# Antibody replacements at the surface of an acyl carrier protein

The antibody Fv studied here covered a largely helical surface of an acyl carrier protein from Acidobacteriota. This surface combined an acidic and polar edge, running from a loop into a helix, with exposed hydrophobic side chains along that helix and beside it.

Target sequence: MPPSILDQVRLIASDVFAYQADRIDTTSSPQTIESWDSVQHLNLVLALEDRFQVQLSPEDIERMQTIGDIANLLATKLKTISG

Starting design: VH: QVQLPESGPRLVKPSETLSLTCSVSGESISSRPKGYTWIRQHPGKGLEWIGNILSYGFADYSPSLKTRLTISIDTSKNQFYLRLNSATAADTAVYYCARDSFFRPGKKKYYRLIEVWGQGTTVTVSS VL: DIVMTQSPLSLPVTPGEPASISCRSSQSLLDSYGILLLDWYLQKPGQSPQLLIYLSSNRASGVPDRFSGSGSGTYFTLKISRVEAEDVGVYYCMQQFRVPLTFGQGTKVEIK

Structure prediction before any mutation:
Amino acid sequence: MPPSILDQVRLIASDVFAYQADRIDTTSSPQTIESWDSVQHLNLVLALEDRFQVQLSPEDIERMQTIGDIANLLATKLKTISG
Amino acid sequence: QVQLPESGPRLVKPSETLSLTCSVSGESISSRPKGYTWIRQHPGKGLEWIGNILSYGFADYSPSLKTRLTISIDTSKNQFYLRLNSATAADTAVYYCARDSFFRPGKKKYYRLIEVWGQGTTVTVSS
Amino acid sequence: DIVMTQSPLSLPVTPGEPASISCRSSQSLLDSYGILLLDWYLQKPGQSPQLLIYLSSNRASGVPDRFSGSGSGTYFTLKISRVEAEDVGVYYCMQQFRVPLTFGQGTKVEIK
């Protein structure tokens, strides 16, 4: 069974932030993950674009406030591409 | 060429808010990836990083100033701002705005360059 | 916070001679990709700071090749192979390894 978008996002964020994946959930944010600073936010975007083969616009990046927001955004992007 | 003139009141009374504007010319703030940084220099002393904001609104703050500090950006005016509440004499300094670039050597992660600095503006906090 | 300690704090120099400035960090600045996250700045008299060296050993655009940087995890060196009069000012190291970004105290280089 392929991992869900959420599970993939959790693993990518775990790697970028050097943060345990089992402590990352849909409510996780820069307020709950201390290593999630501005440079690491850029690195998260880079890793997501590479893994999911998408391009994230400035508007998309601005809306990435929680891990849940990111998973939802990617789900929408992947439906549009596959459409 | 990118230029970053700082502006704002040069004299601030204690307990009031220190407010500065950095006007960005020669590039658009909406350009990516870019960051904007405030740094200050106390009289006769070295450099102190205050905080930064990326062009899409993500800000980092110095922990020692975080409770009093706001950095914000207005892409329509091509400006970014420093706001430091409850000013004290210890906030007297030359304030610099600066522009960060981000790059990926060998397609690795992003690293920062604080490449372009404004001229600096002196702010005195005094009765 | 990562503490950056520079030595010497004052460095009188004779034009044409070499100069060396060191910077020590309270923890390693080496990341998992083998990159040293230490930068050098020069503040000439009456001017704002300017970037000289980034990521330990890379010269910024327009910086003469008489400037070079090197280092290891916690110890970094800026060298000027032949000092010129225009090289006077205060030199700062800065770490970009983690927020808050922190500077050394500065090394004042002046003509003797």
């Amino acid at each position: 069974m392929p991992p869900s978008i959420l599970d993939q996002v959790r693993l990518i964020a775990s790697d970028v932030f050097a943060y345990q994946a089992d402590r990352i959930d849909t409510t996780s944010s820069p307020q709950t993950i201390e290593s999630w600073d501005s440079v690491q936010h850029l690195n998260l975007v880079l890793a997501l674009e590479d893994r999911f083969q998408v391009q994230l616009s400035p508007e998309d990046i601005e809306r990435m406030q929680t891990i849940g927001d990111i998973a939802n955004l990617l789900a929408t992007k992947l439906k549009t591409i596959s459409g | 060429q990118v230029q970053l003139p700082e502006s704002g009141p040069r004299l601030v009374k204690p307990s009031e808010t220190l407010s500065l504007t950095c006007s960005v010319s020669g590039e658009s703030i909406s350009s990516r990836p870019k960051g904007y940084t405030w740094i200050r220099q106390h009289p006769g002393k070295g450099l102190e990083w205050i905080g930064n904001i990326l062009s899409y609104g993500f800000a980092d703050y110095s922990p020692s100033l975080k409770t009093r500090l706001t950095i914000s950006i207005d892409t329509s005016k091509n400006q970014f701002y420093l706001r430091l509440n409850s000013a004290t004499a210890a906030d007297t300094a030359v304030y610099y705005c600066a522009r960060d670039s981000f790059f990926r050597p060998g397609k690795k992660k992003y690293y920062r360059l604080i490449e372009v600095w404004g001229q600096g503006t002196t702010v005195t906090v005094s009765s | 916070d990562i503490v950056m300690t520079q030595s010497p704090l004052s460095l009188p120099v004779t034009p044409g001679e070499p100069a060396s400035i060191s910077c020590r960090s309270s923890q390693s600045l080496l990341d998992s990709y083998g990159i040293l996250l230490l930068d050098w700045y020069l503040q000439k008299p009456g001017q704002s700071p300017q970037l000289l060296i980034y990521l330990s050993s890379n010269r910024a655009s327009g910086v003469p090749d008489r400037f070079s940087g090197s280092g290891s995890g916690t110890y970094f060196t800026l060298k000027i192979s032949r000092v010129e009069a225009e090289d006077v000012g205060v030199y700062y190291c800065m770490q970009q390894f983690r927020v808050p970004l922190t500077f050394g105290q500065g090394t004042k280089v002046e003509i003797k």

Residues were numbered sequentially along each chain, not by an antibody numbering scheme. In the starting design, heavy-chain CDR-H2 lay across target D37 and S38, CDR-H3 met target V39, N43 and L46, and all three heavy-chain CDRs converged on target L42. All structures and effects on binding were computed, and none was measured. Each new design was built from and compared with the working design, the most favorable up to that point.

1. Heavy-chain Y56K, F58N and D60E together were predicted to be strongly deleterious. Originally, Y56 had rested against target L42 and I61, F58 had covered target P30, W36, D37, S38 and H41, and D60 had hydrogen-bonded to target S38. The new complex could not be modelled reliably, so the loss could not be traced to particular contacts. The starting design was kept.

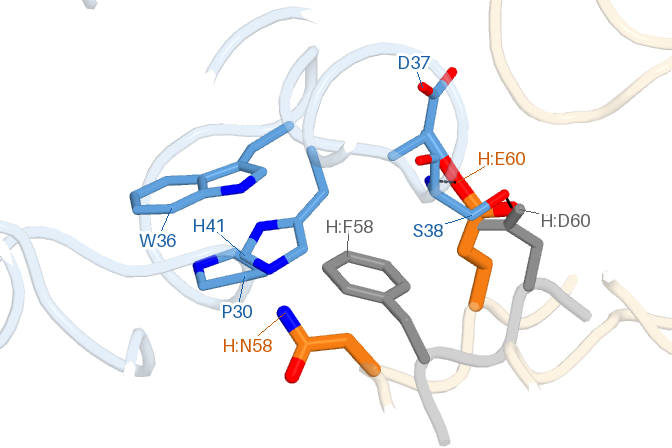
Heavy-chain F58N and D60E near target W36, D37, S38 and H41, with old side chains in gray, new ones in orange and target residues in blue. Throughout, dashed lines are the polar contacts of just the one model drawn; only those that persist from model to model count as bonds in the text.

2. Heavy-chain Y56F, Y110Q and R112K left predicted affinity essentially unchanged. F56 retained target L42 and I61 and added H41, while K112 settled against target V39. Q110 gave up the tyrosine's packing against target L42 and N43, but still touched L46 and kept the backbone hydrogen bond to N43, which needs no particular side chain. None of these replacements was adopted.

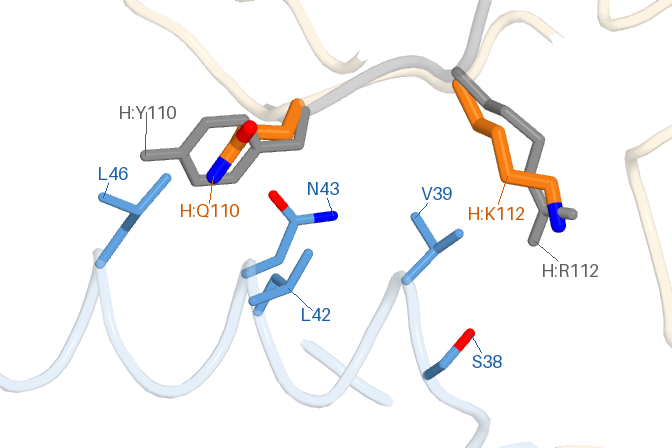
Heavy-chain Y110Q and R112K beside target V39, L42, N43 and L46.

3. Predicted affinity increased with heavy-chain P33L. Both proline and leucine contacted target L42, but the larger, more flexible leucine may have fitted this hydrophobic neighbor better. Elsewhere, heavy-chain Y56 and Y110 lost packing against target L42, while hydrogen bonds formed from Y56 to the L42 backbone and from light-chain Y33 to target D15. The benefit could therefore have been partly indirect. This became the working design.

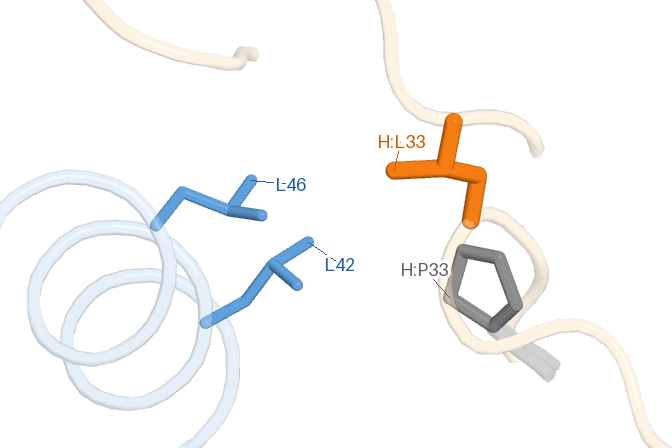
Heavy-chain P33L next to target L42 and L46.

4. Combining heavy-chain D60T and Y110N was expected to reduce affinity sharply. D60 had hydrogen-bonded to both the backbone and the side chain of target S38, whereas T60 kept only the backbone bond. N110 gained a hydrogen bond to target N43 and exchanged contact with L46 for L42. Both hydrogen bonds gained in design 3 disappeared. Weaker anchoring at S38 was a plausible cause, although the two replacements were not separated. Both were discarded.

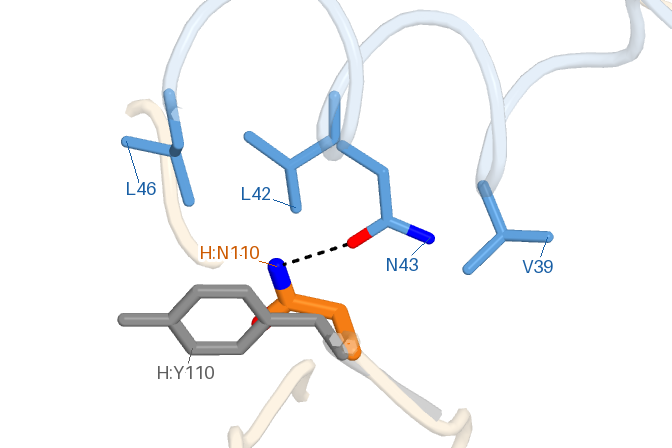
Heavy-chain Y110N among target V39, L42, N43 and L46.

5. Heavy-chain D60Y alone was predicted to be deleterious. The tyrosine lay against target W36 and D37 but made neither hydrogen bond to S38. The binder also shifted, breaking a salt bridge between heavy-chain R32 and target E49. Aromatic contact apparently could not substitute for a compact hydrogen-bond acceptor, and D60 was retained.

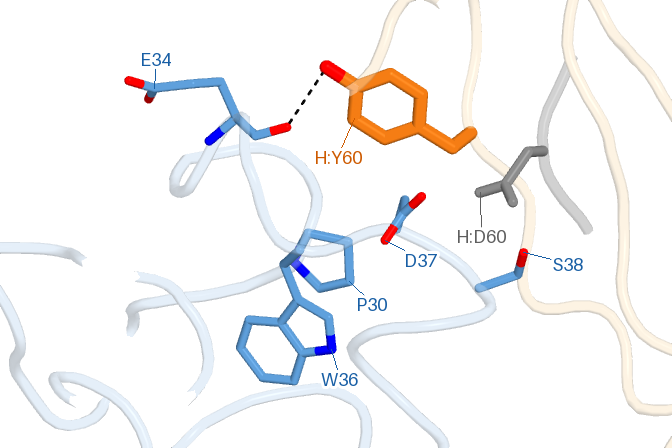
Heavy-chain D60Y near target W36, D37 and S38.

6. Heavy-chain Y36W with light-chain Y33E and R98K was predicted to be neutral. Heavy-chain position 36 and light-chain position 98 made no lasting target contact before or after. Light-chain E33 lost the tyrosine's hydrogen bond to target D15, as would be expected between two acidic side chains, suggesting that this bond contributed little. The working design stood.

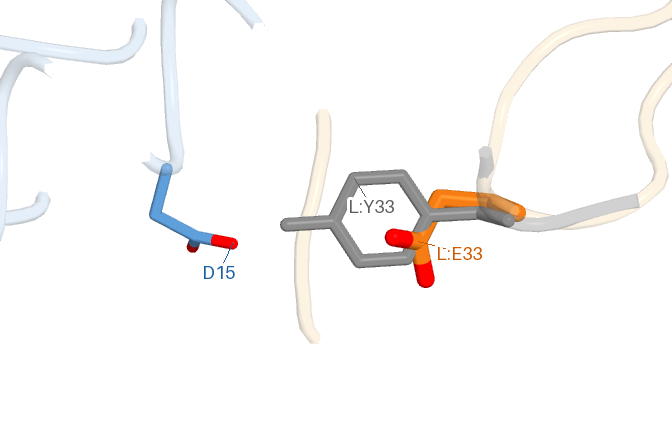
Light-chain Y33E and target D15.

7. With heavy-chain D60Q, predicted affinity decreased. Glutamine preserved the packing against target D37 and S38 and the bond to the S38 backbone, but lost the bond to the serine side chain. Since even this polar replacement fell short, the length and carboxylate geometry of aspartate seemed important. It was not carried forward.

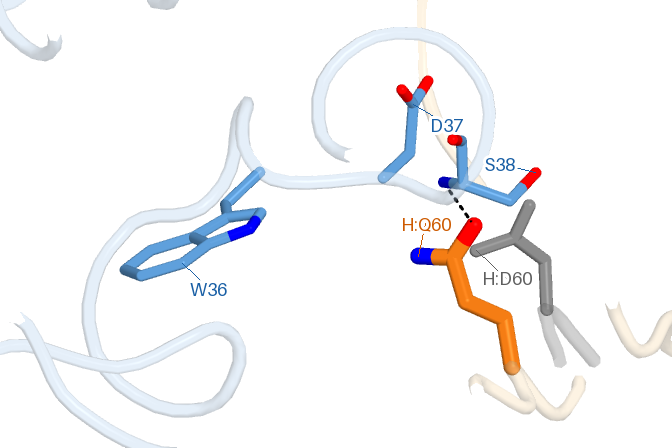
Heavy-chain D60Q beside target W36, D37 and S38.

8. Heavy-chain F58S had no appreciable effect on predicted affinity. The phenylalanine had spanned target P30, W36, D37, S38 and H41, whereas serine only grazed S38 and H41. The contacts did not explain this tolerance, which showed that a broad footprint need not mean a large predicted contribution. F58 stayed in place.

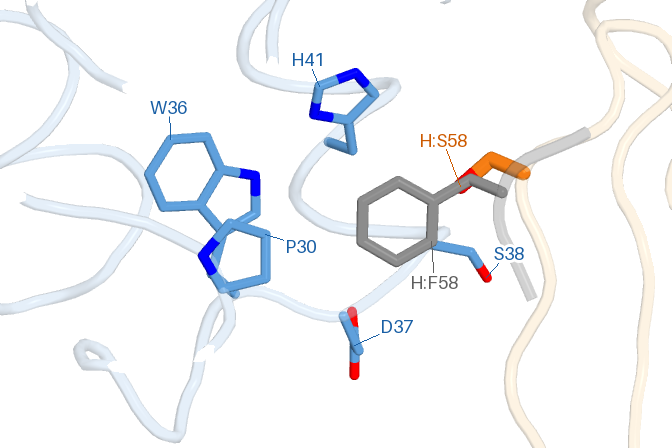
Heavy-chain F58S facing target P30, W36, D37, S38 and H41.

9. Heavy-chain L54I paired with light-chain S56A was expected to enhance affinity. I54 touched target S38, as leucine had, and light-chain position 56 had no steady contact in either form. Nearby, heavy-chain Y56 exchanged target H41 and its bond to the L42 backbone for packing against L42 and V45. Heavy-chain R112 gained a hydrogen bond to target S38, while heavy-chain F102 lost V39. This rearrangement may have accounted for the gain, but neither replacement could be credited alone. Both entered the working design.

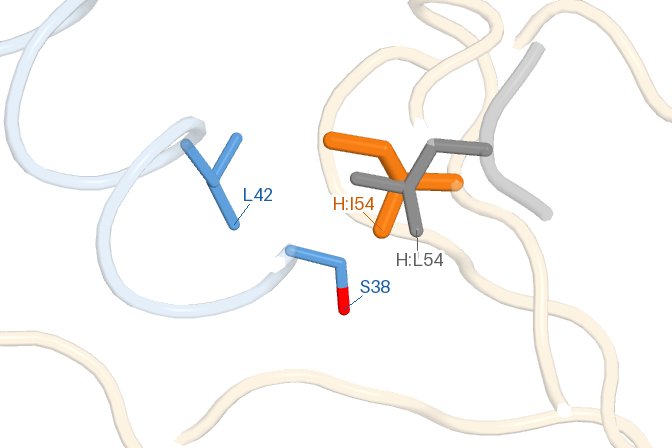
Heavy-chain L54I next to target S38 and L42.

10. A large decrease in predicted affinity followed heavy-chain I54E, Y110L and R112M. E54 made only glancing contact with target S38, H41 and L42, and M112 lost the arginine's bond to S38 and most of its contact with V39. L110 met target L42, N43 and L46, but heavy-chain L33 no longer reached L42. Placing a charge beside that hydrophobic residue may have been costly, as may the lost hydrogen bond. The set was rejected.

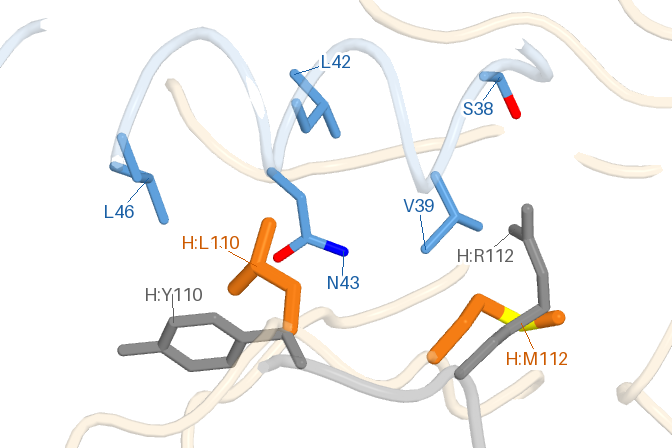
Heavy-chain Y110L and R112M near target S38, V39, L42, N43 and L46.

11. Heavy-chain I54L, Y56F and Y110E were together predicted to be beneficial. The restored L54 contacted target L42 as well as S38, F56 lay against target H41, L42 and I61, and heavy-chain F102 regained target V39. E110 lost L46 but kept the backbone bond to target N43, and the bond from heavy-chain R112 to target S38 disappeared. Better hydrophobic enclosure of L42 and V39 was a possible explanation, although Y56F had also been part of the neutral design 2. All three were carried forward.

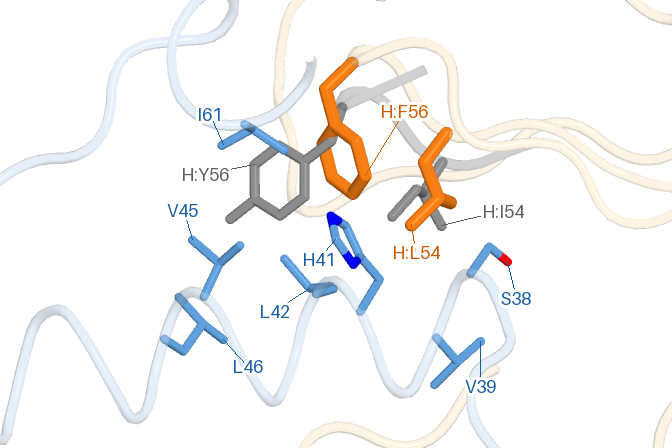
Heavy-chain Y56F and I54L around target S38, H41, L42 and I61.

12. Heavy-chain F102E and E110A, combined with light-chain V99F, were expected to reduce affinity substantially. F102 had covered target V39 and L42, whereas glutamate merely brushed L46. Heavy-chain L33 and F56 also lost L42. A110 maintained the backbone bond to target N43, and light-chain F99 added target V39 to its contact with D37. Disrupted packing around L42 seemed the likeliest cause, though no replacement was isolated. The working design was unchanged.

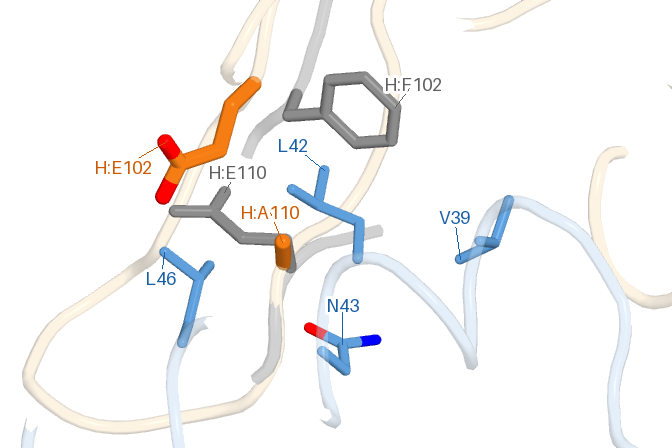
Heavy-chain E110A and F102E near target V39, L42, N43 and L46.

13. Predicted affinity fell with heavy-chain F102L and light-chain R98K. Leucine reached target L42 but not V39, and heavy-chain L33 and R112 lost their respective contacts with those two residues. Light-chain K98 formed a salt bridge with target E34, which arginine had scarcely approached. Because R98K had appeared in the neutral design 6, the smaller side chain at position 102 was the more probable cause. Neither was kept.

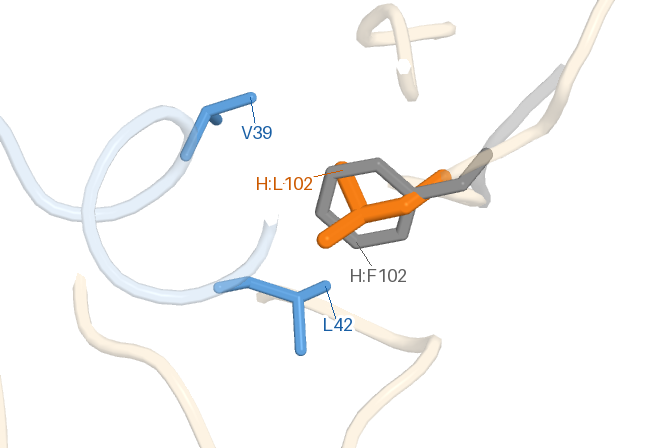
Heavy-chain F102L beside target V39 and L42.

14. Heavy-chain E110H was predicted to be neutral. Histidine retained the backbone bond to target N43, added a further hydrogen bond to it and touched target L46. These additions brought no predicted advantage, consistent with a position that acted mainly through its backbone. E110 was retained.

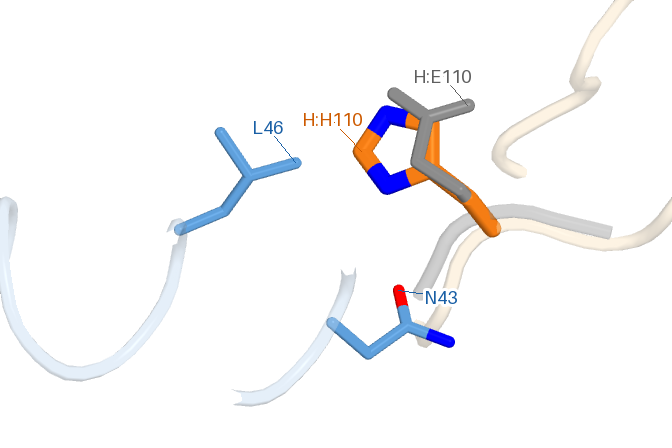
Heavy-chain E110H with target N43 and L46.

15. Heavy-chain D60F produced a large drop in predicted affinity. Phenylalanine removed the like-charge pairing with target D37 and contacted target P30, W36, D37, S38 and H41, but could form neither hydrogen bond to S38. Heavy-chain F58 moved off target W36 and D37, and heavy-chain F56 lost target L42. The aspartate's hydrogen bonds appeared to outweigh any repulsion, and the replacement was rejected.

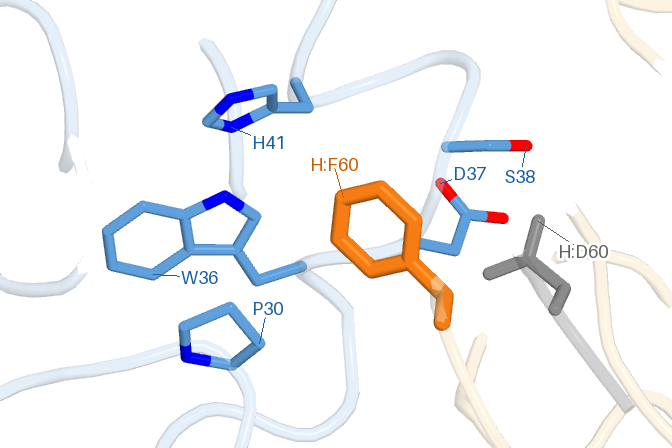
Heavy-chain D60F against target P30, W36, D37, S38 and H41.

Design 11 was the best overall, with a confidently modelled interface and a predicted affinity far above that of the starting design. It carried heavy-chain P33L, Y56F and Y110E and light-chain S56A.

Final design: VH: QVQLPESGPRLVKPSETLSLTCSVSGESISSRLKGYTWIRQHPGKGLEWIGNILSFGFADYSPSLKTRLTISIDTSKNQFYLRLNSATAADTAVYYCARDSFFRPGKKKEYRLIEVWGQGTTVTVSS VL: DIVMTQSPLSLPVTPGEPASISCRSSQSLLDSYGILLLDWYLQKPGQSPQLLIYLASNRASGVPDRFSGSGSGTYFTLKISRVEAEDVGVYYCMQQFRVPLTFGQGTKVEIK

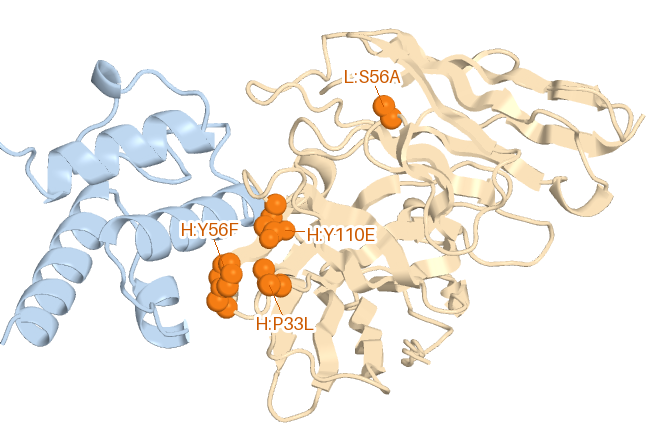
The final complex, with the target in pale blue, the binder in pale orange and side chains that differ from the start as orange spheres.

Taken together, the predictions favored a polar anchor beside a hydrophobic cluster. Target S38 was best served by aspartate at heavy-chain position 60, bonding to both its backbone and side chain, with heavy-chain N52 as a further partner. Target L42, with neighboring V39 and I61, favored nonpolar cover from the heavy chain: leucine at 33, leucine or isoleucine at 54, an aromatic ring at 56 and phenylalanine at 102. Heavy-chain position 110 bonded to target N43 through its backbone and accepted varied side chains, while the ring of heavy-chain F58 and the bond to target D15 appeared dispensable. The predictions argued against replacing heavy-chain D60, even for more extensive contact, and, less conclusively, against shrinking heavy-chain F102 or introducing acidic side chains at heavy-chain positions 54 and 102.